# Reshaping a nanobody against a stress responsive A/B barrel protein

An arginine sits on a strand in this binding site, offering a partner its positive charge, its long side chain and a stretch of backbone for hydrogen bonding. It belongs to our target, a Stress responsive A/B Barrel Domain protein from unclassified Candidatus Fermentibacteria. The binder is a 126-residue nanobody. Every structure and every verdict on binding here is computed, not measured.

Target sequence: MVRHVVMWKVRESGEPGAGPVNALRVKRALESLNGRIPGLKRLEVSVGRSSQPESSEIVLFSEFESMEALEGYREHPAHTAVLPIVRSVCSERRGVDYETD

Starting nanobody: EVQLVESGGGLVQPGGSLRLSCAASGRTLSRYDVAWFRQAPGQEREFVAGIDAGFGDKLYADSVRGRFTNSRDNSKNTLYLQMNSLRAEDTAVYYCAAIPSSTNYDTFKPEKMDYWGQGTLVTVSS

Modelled complex:
């Protein structure tokens, strides 16, 4: 199993309350990939409180059958179609891939 | 530091294909966010396709998705853009651009890029 974990910082918006709405757009777009990507076992997106003041974090947790499946996900048309939504909402990204039993 | 040289532009009929190359020198592109931009006469430079340095995620503008394929060959320090099903609206000067990778996720904009090539002209005409 390979885990792909990503955190994004939600972009500060000029409109009050836009952050939570935009985070839900990202969640729906990414979770729509479940059942559509070969070798994707699960993909969950959550919105959490950031350790940084006055910011929200979006966390993606995903599991793939293999590193090959994860690389296929990165190239998959369904995944590349949702990336513009993520980049429109988020200003920073950090992530890690690791193997597990 | 990083020098970028585009090639592969030319005249092509609608529905045709071209492959653009961007050869980099000075530093390896593996630690850079890299992208293709284009500028038609009288228009602002717009994002076409990109590859981030972190995960290697590929991004495409909506107008080219499904027709263009972006790729990077780290062993040749070269970025490629395969352009298929070309249309008249794809006519532009195409630029390769790069910026060192960071946690900043908002890098695929012209004003964010540190390094630019000189451009290669693509003309799609009947």
């Amino acid at each position: 199993m390979v885990r792909h974990v990503v955190m994004w910082k939600v972009r500060e918006s000029g409109e009050p309350g836009a952050g939570p709405v935009n985070a839900l757009r990202v969640k729906r777009a990414l979770e729509s990939l479940n059942g559509r990507i070969p070798g994707l076992k699960r993909l969950e997106v959550s919105v959490g409180r950031s350790s940084q003041p006055e910011s929200s974090e979006i966390v993606l947790f995903s599991e793939f059958e293999s590193m090959e499946a994860l690389e296929g996900y990165r190239e998959h048309p369904a995944h590349t179609a949702v990336l513009p939504i993520v980049r429109s909402v988020c200003s920073e990204r950090r992530g890690v891939d690791y193997e597990t039993d | 530091e990083v020098q970028l040289v585009e090639s592969g532009g030319g005249l092509v009929q609608p529905g045709g294909s071209l492959r653009l190359s961007c050869a980099a020198s000075g530093r390896t592109l593996s630690r850079y966010d890299v992208a293709w931009f284009r500028q038609a006469p009288g228009q602002e430079r717009e994002f076409v396709a990109g590859i981030d340095a972190g995960f290697g995620d590929k991004l495409y503008a909506d107008s080219v998705r499904g027709r263009f394929t972006n790729s990077r060959d780290n062993s040749k320090n070269t970025l490629y853009l395969q352009m298929n099903s070309l249309r008249a609206e794809d006519t532009a000067v195409y630029y390769c651009a790069a910026i060192p990778s960071s946690t900043n996720y908002d890098t695929f904009k012209p004003e964010k890029m540190d390094y630019w090539g000189q451009g290669t002209l693509v003309t799609v005409s009947s």

Residues are numbered sequentially along each chain, without an antibody numbering scheme, and that arginine is Arg93. The nanobody meets it and the neighbouring helices mainly through two loops, CDR2 and CDR3. All changes are to the binder, and each variant is built from and compared with the current lead, initially the starting nanobody.

(1) K58R changes a CDR2 lysine that rests against target Glu75 and forms a salt bridge with it. Predicted binding with K58R holds, and the lead stays. Arg58 only grazes target Glu75, Thr80 and Leu83, suggesting that the salt bridge is dispensable.

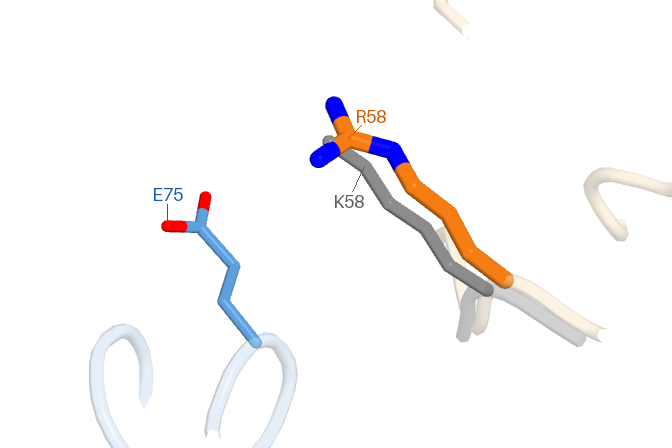
K58R beside target Glu75, with the old side chain gray, the new one orange and target residues blue. These views use one predicted model apiece and draw its polar contacts as dashes; only those that persist from model to model count as bonds in the text.

(2) Y105K replaces a CDR3 tyrosine nestled among target Trp8, Val86, Arg87 and the stretch from Cys90 to Arg93. If it is engineered in, the target is expected to find the binder a far looser partner. No reliable pose emerges. A flexible, charged lysine probably cannot fill the space the ring occupies.

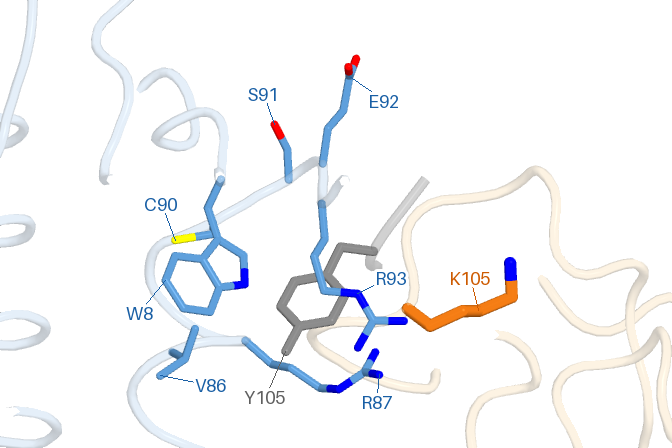
Y105K laid onto the earlier pose, near target Trp8, Val86, Arg87 and Arg93.

(3) K58S shortens the lysine that reaches target Glu75. Basically, it pushes predicted binding downward. The new contacts are uncertain, but since arginine is tolerated, serine may simply be too short to reach this helix.

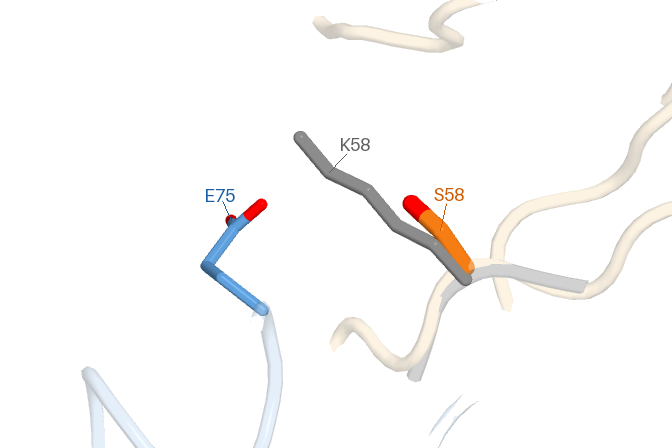
K58S laid onto the earlier pose, beside target Glu75.

(4) L59F/T107I changes a leucine lying against target Leu83 and Arg87, and a threonine that skims Arg87. Were the binder to take on both, the predicted result would be a loss of binding. Its placement becomes unclear. The added bulk may crowd the helix, though neither change is tested alone.

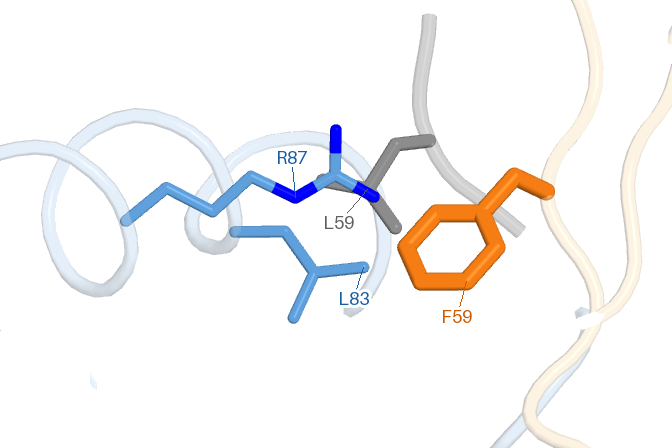
L59F beside target Leu83 and Arg87.

(5) K58R/F108V revisits the lysine at target Glu75 and shrinks a CDR3 phenylalanine that leans on target Arg87. The modelled interface afterwards is plausibly less stable, with no dependable pose. Because K58R alone is neutral, losing the ring against Arg87 is the likelier cause.

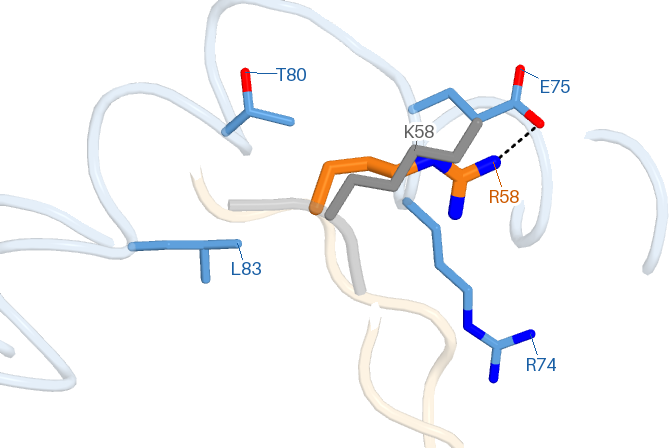
K58R among target Arg74, Glu75, Thr80 and Leu83.

(6) A53G/P100E changes one residue in CDR2 and one in CDR3, neither in steady contact with the target. Predicted binding with the pair improves, and this becomes the current lead. The new residues make no steady contact either. Elsewhere, binder Leu59 gains contact with target Pro84, while binder Asp106 stops packing against target Arg11. These contacts do not clearly explain the gain.

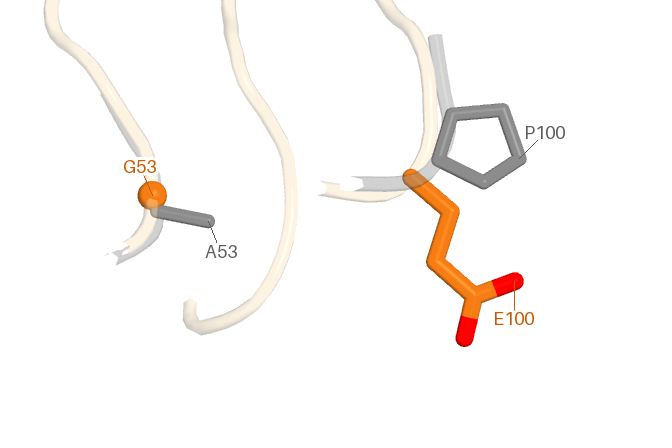
A53G/P100E, with no target residue close enough to draw.

(7) F55Y/Y105W enlarges two aromatics: Phe55, which touches target His4, Val6, Arg74, Arg93 and Gly95, and Tyr105, beside target Trp8. With both engineered in, the target is predicted to find this a much looser partner. No trustworthy pose results. One or both spots may lack room for a bigger side chain.

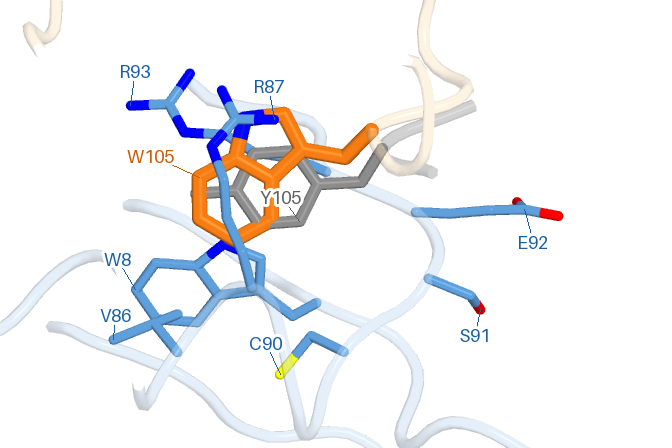
Y105W among target Trp8, Val86, Arg87 and Arg93.

(8) D52T/D57W removes two CDR2 acids. Asp52 forms salt bridges with target Arg87 and Arg93, while Asp57 pairs with Arg93 and touches target His79 and Leu83. The changes push computed binding steeply downward and leave the pose unresolved. Lost charge pairing and the bulk of tryptophan are both plausible causes.

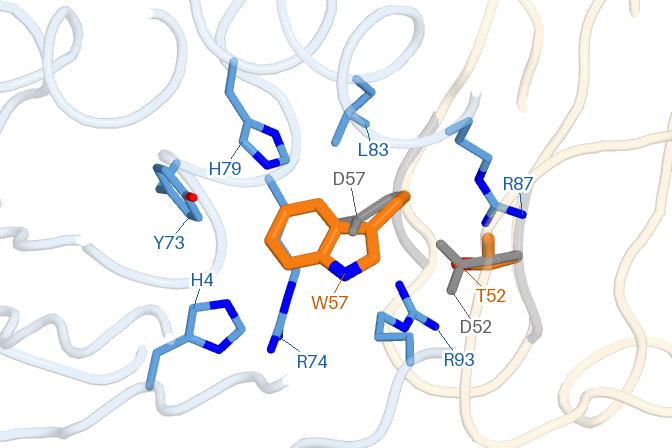
D52T/D57W laid onto the earlier pose, near target His79, Leu83, Arg87 and Arg93.

(9) G54D/F108S changes a glycine that brushes target Arg93 and the phenylalanine on target Arg87. Were the binder to adopt them, the expected result would be a large loss of binding. Without a reliable pose the cause stays open, although Phe108 has now been replaced in two variants that both fare worse.

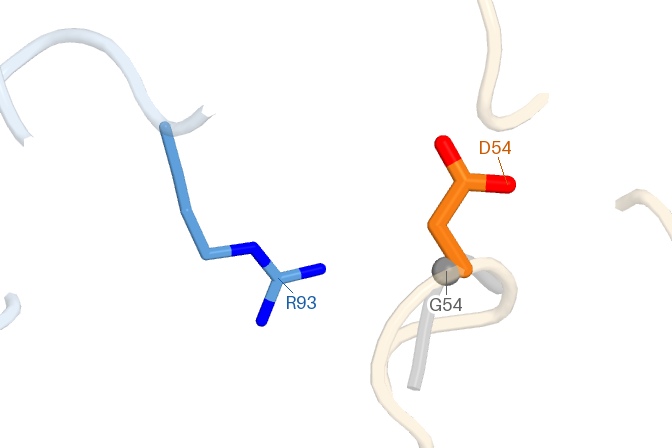
G54D laid onto the earlier pose, beside target Arg93.

(10) F55L trims the ring that lies against target His4, Val6, Arg74, Arg93 and Gly95. The predicted interface after F55L is plausibly more stable, making this the current lead. Leu55 keeps Val6, Arg93 and a backbone hydrogen bond to Arg74. Target Arg93 trades its salt bridge with binder Asp57 for one with Asp33 in CDR1, and gains hydrogen bonds to the backbone of binder Ser102 and Asn104. A smaller hydrophobic residue may let the arginine settle between the loops.

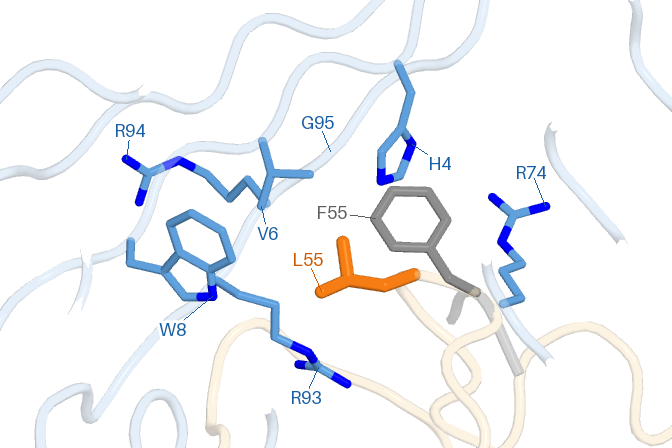
F55L among target His4, Val6, Arg74, Arg93 and Gly95.

(11) G54Q/L55Q puts glutamines in place of the glycine near target Arg93 and the leucine on target Val6 and Arg93. Modelled binding with the pair worsens sharply. Gln54 hardly reaches Arg93, and Gln55 adds a hydrogen bond to target Arg74 but leaves Val6. Binder Asp33, Ser102 and Asn104 lose their bonds to Arg93. A polar contact seems a poor exchange for hydrophobic cover, though either change could contribute.

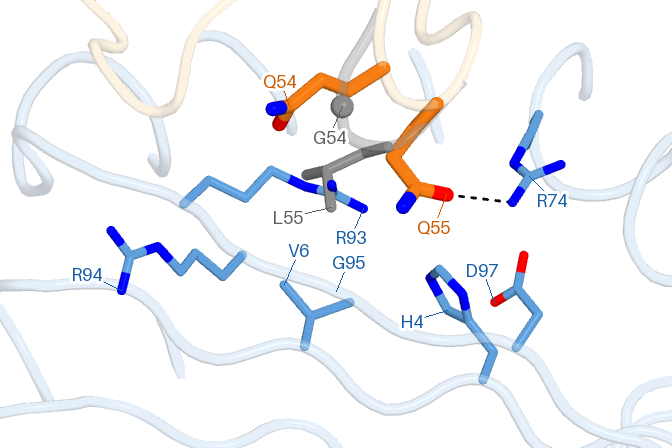
G54Q/L55Q near target Val6, Arg74 and Arg93.

(12) L59V/Y105F shortens the leucine on target Leu83 and Arg87 and removes the hydroxyl from Tyr105, which in this lead hydrogen-bonds to target Trp8. If both are built in, the target is expected to find a far looser partner. No pose is dependable. The missing hydroxyl, the shorter reach at 59, or both could be responsible.

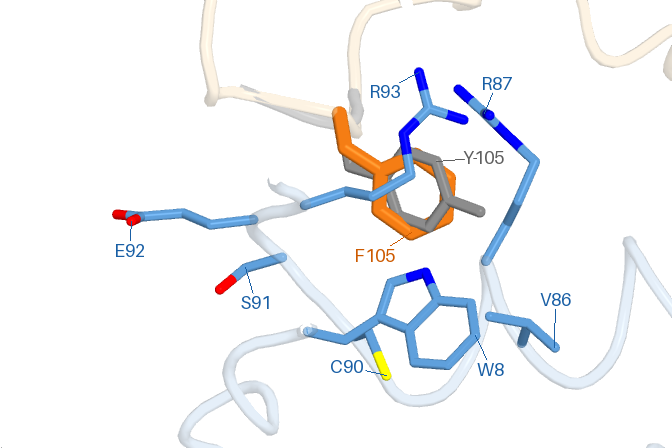
Y105F among target Trp8, Val86, Arg87 and Cys90.

(13) K58R/S102T changes the lysine paired with target Glu75 and a serine whose backbone bonds to target Arg93. Basically, the pair pushes predicted binding upward, and it becomes the current lead. Arg58 and Thr102 make the same contacts as their predecessors, so the gain has no visible explanation. K58R was neutral earlier, which hints at threonine, but that was in a different background.

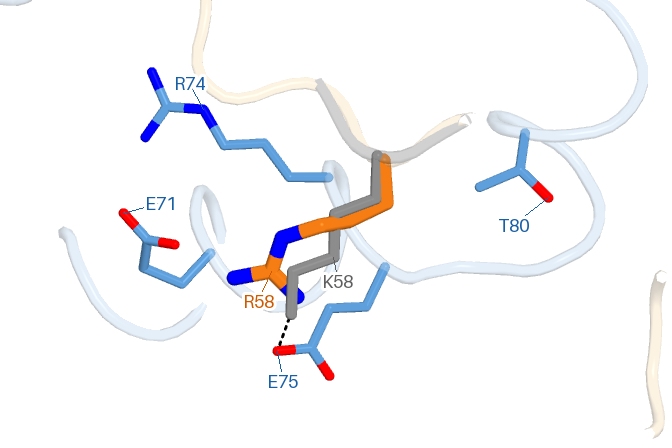
K58R near target Glu71, Arg74, Glu75 and Thr80.

(14) R58K/T102P restores lysine opposite target Glu75 and puts proline where the backbone bonds to target Arg93. Were the binder to take these on, the computed result would be a severe loss of binding. The pose is uncertain. Lysine served in earlier leads, so suspicion falls on proline, which restricts the backbone and lacks an amide hydrogen.

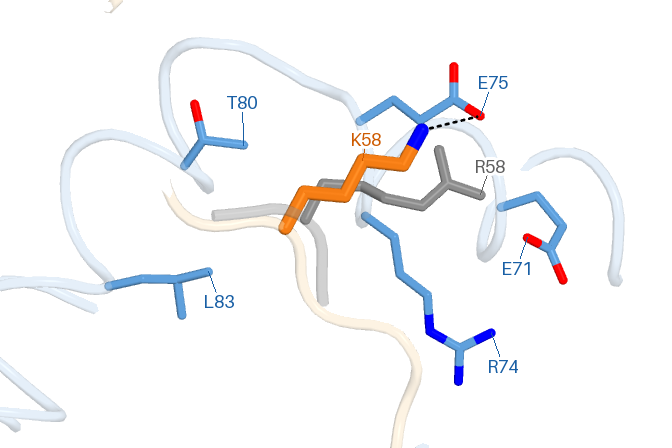
R58K near target Glu71, Arg74, Glu75 and Leu83.

(15) G54L/R58L replaces the glycine skimming target Arg93 and the arginine salt-bridged to target Glu75. The modelled interface afterwards is plausibly more stable, and both leucines pass into the current lead. Leu54 now lies against Arg93, while Leu58 touches Glu75 without any charge pairing. Reach may matter more than charge at 58, though the two changes cannot be credited separately.

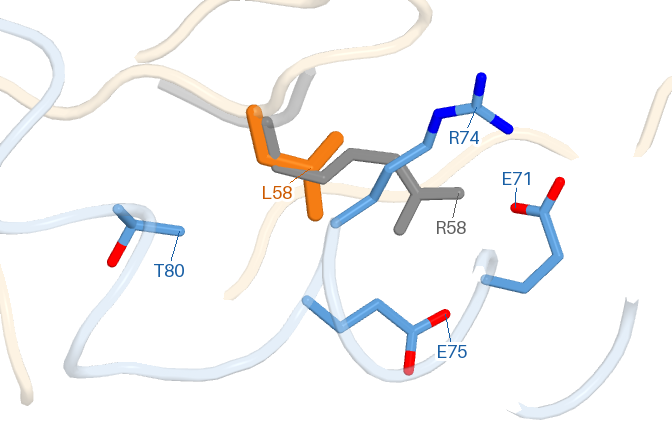
R58L near target Glu71, Arg74, Glu75 and Thr80.

(16) L59P replaces the leucine covering target Leu83, Pro84 and Arg87. Predicted binding with L59P worsens greatly. Pro59 makes no steady contact, and the pose shifts. Binder Leu54 picks up target Val6, Arg74 and Gly95, but binder Asp52, Leu55 and Leu58 lose their links to target Arg87, Arg74 and Glu75, respectively. Proline probably removes a hydrophobic anchor and may distort the backbone too.

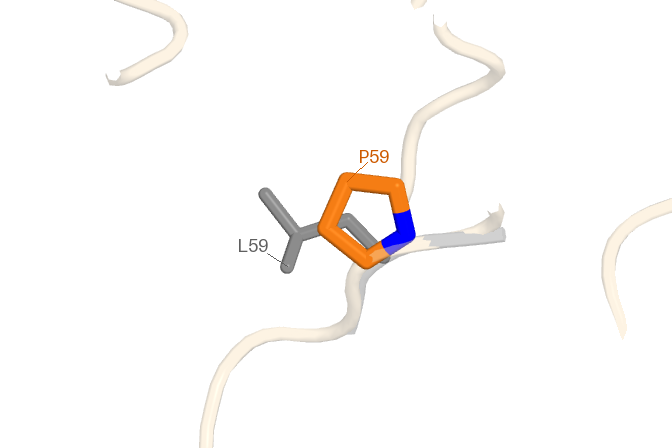
L59P with the old binder laid onto the new pose and no target residue close enough to draw.

(17) L55E/L58K puts charges in place of the leucine on target Val6 and Arg93 and the leucine on target Glu75. With these engineered in, the target is predicted to find a much looser partner. Both form salt bridges, Glu55 with target Arg74 and Lys58 with Glu75. However, Glu55 leaves Val6 and sits near the like charge of target Asp97, while binder Leu54, Thr102 and Thr103 each lose a contact with Arg93. Since earlier leads carried Lys58, glutamate is the likelier culprit.

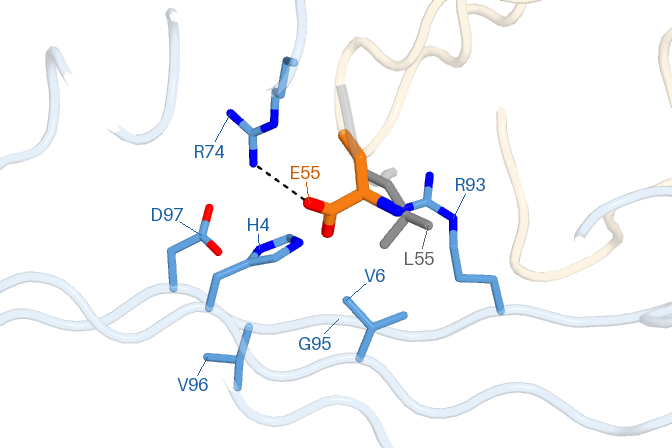
L55E near target Val6, Arg74, Arg93 and Asp97.

(18) L55I swaps the leucine on target Val6 and Arg93 for its isomer. Basically, it moves predicted binding nowhere, and the lead stays. Ile55 keeps both contacts and the backbone bond to target Arg74, suggesting that size and hydrophobicity matter more here than branching.

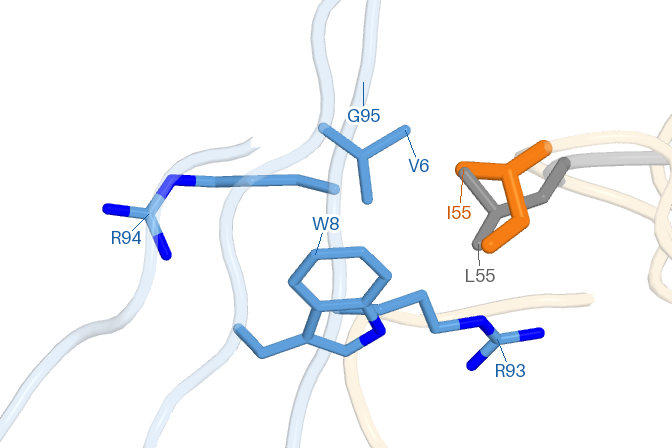
L55I near target Val6, Trp8 and Arg93.

The best design is variant 15, which carries A53G/G54L/F55L/K58L/P100E/S102T relative to the start. It is predicted to bind far better than the starting nanobody, and its interface is modelled with confidence.

Final sequence: EVQLVESGGGLVQPGGSLRLSCAASGRTLSRYDVAWFRQAPGQEREFVAGIDGLLGDLLYADSVRGRFTNSRDNSKNTLYLQMNSLRAEDTAVYYCAAIESTTNYDTFKPEKMDYWGQGTLVTVSS

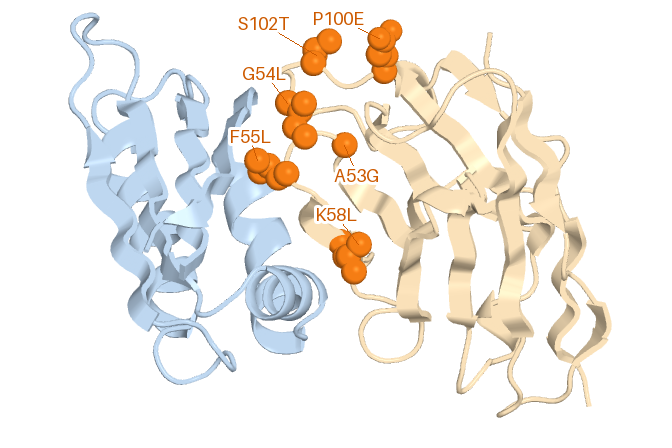
The whole final complex, with the target pale blue, the binder pale orange and side chains that differ from the start as orange spheres.

So what does this target want? The predictions favor a binder that surrounds target Arg93, using acids at 33 and 52, leucine at 54, and backbone hydrogen bonds from 102 to 104. They favor a medium-sized hydrophobic residue at 55, leucine or isoleucine, against target Val6, and tyrosine at 105 beside target Trp8. Along the target's helices, they favor leucine at 59 over Leu83 and Pro84, phenylalanine at 108 against Arg87, and a side chain at 58 long enough to reach Glu75, charged or not.

They argue against lysine at 105, serine at 58 and proline at 59. With less certainty, because the changes came in pairs, they also argue against proline at 102, polar or acidic residues at 55, other aromatics at 105, small residues at 108, and removing the acids at 52 and 57 together. At this site, an added salt bridge is not predicted to make up for losing the hydrophobic fit and backbone bonds around target Val6 and Arg93.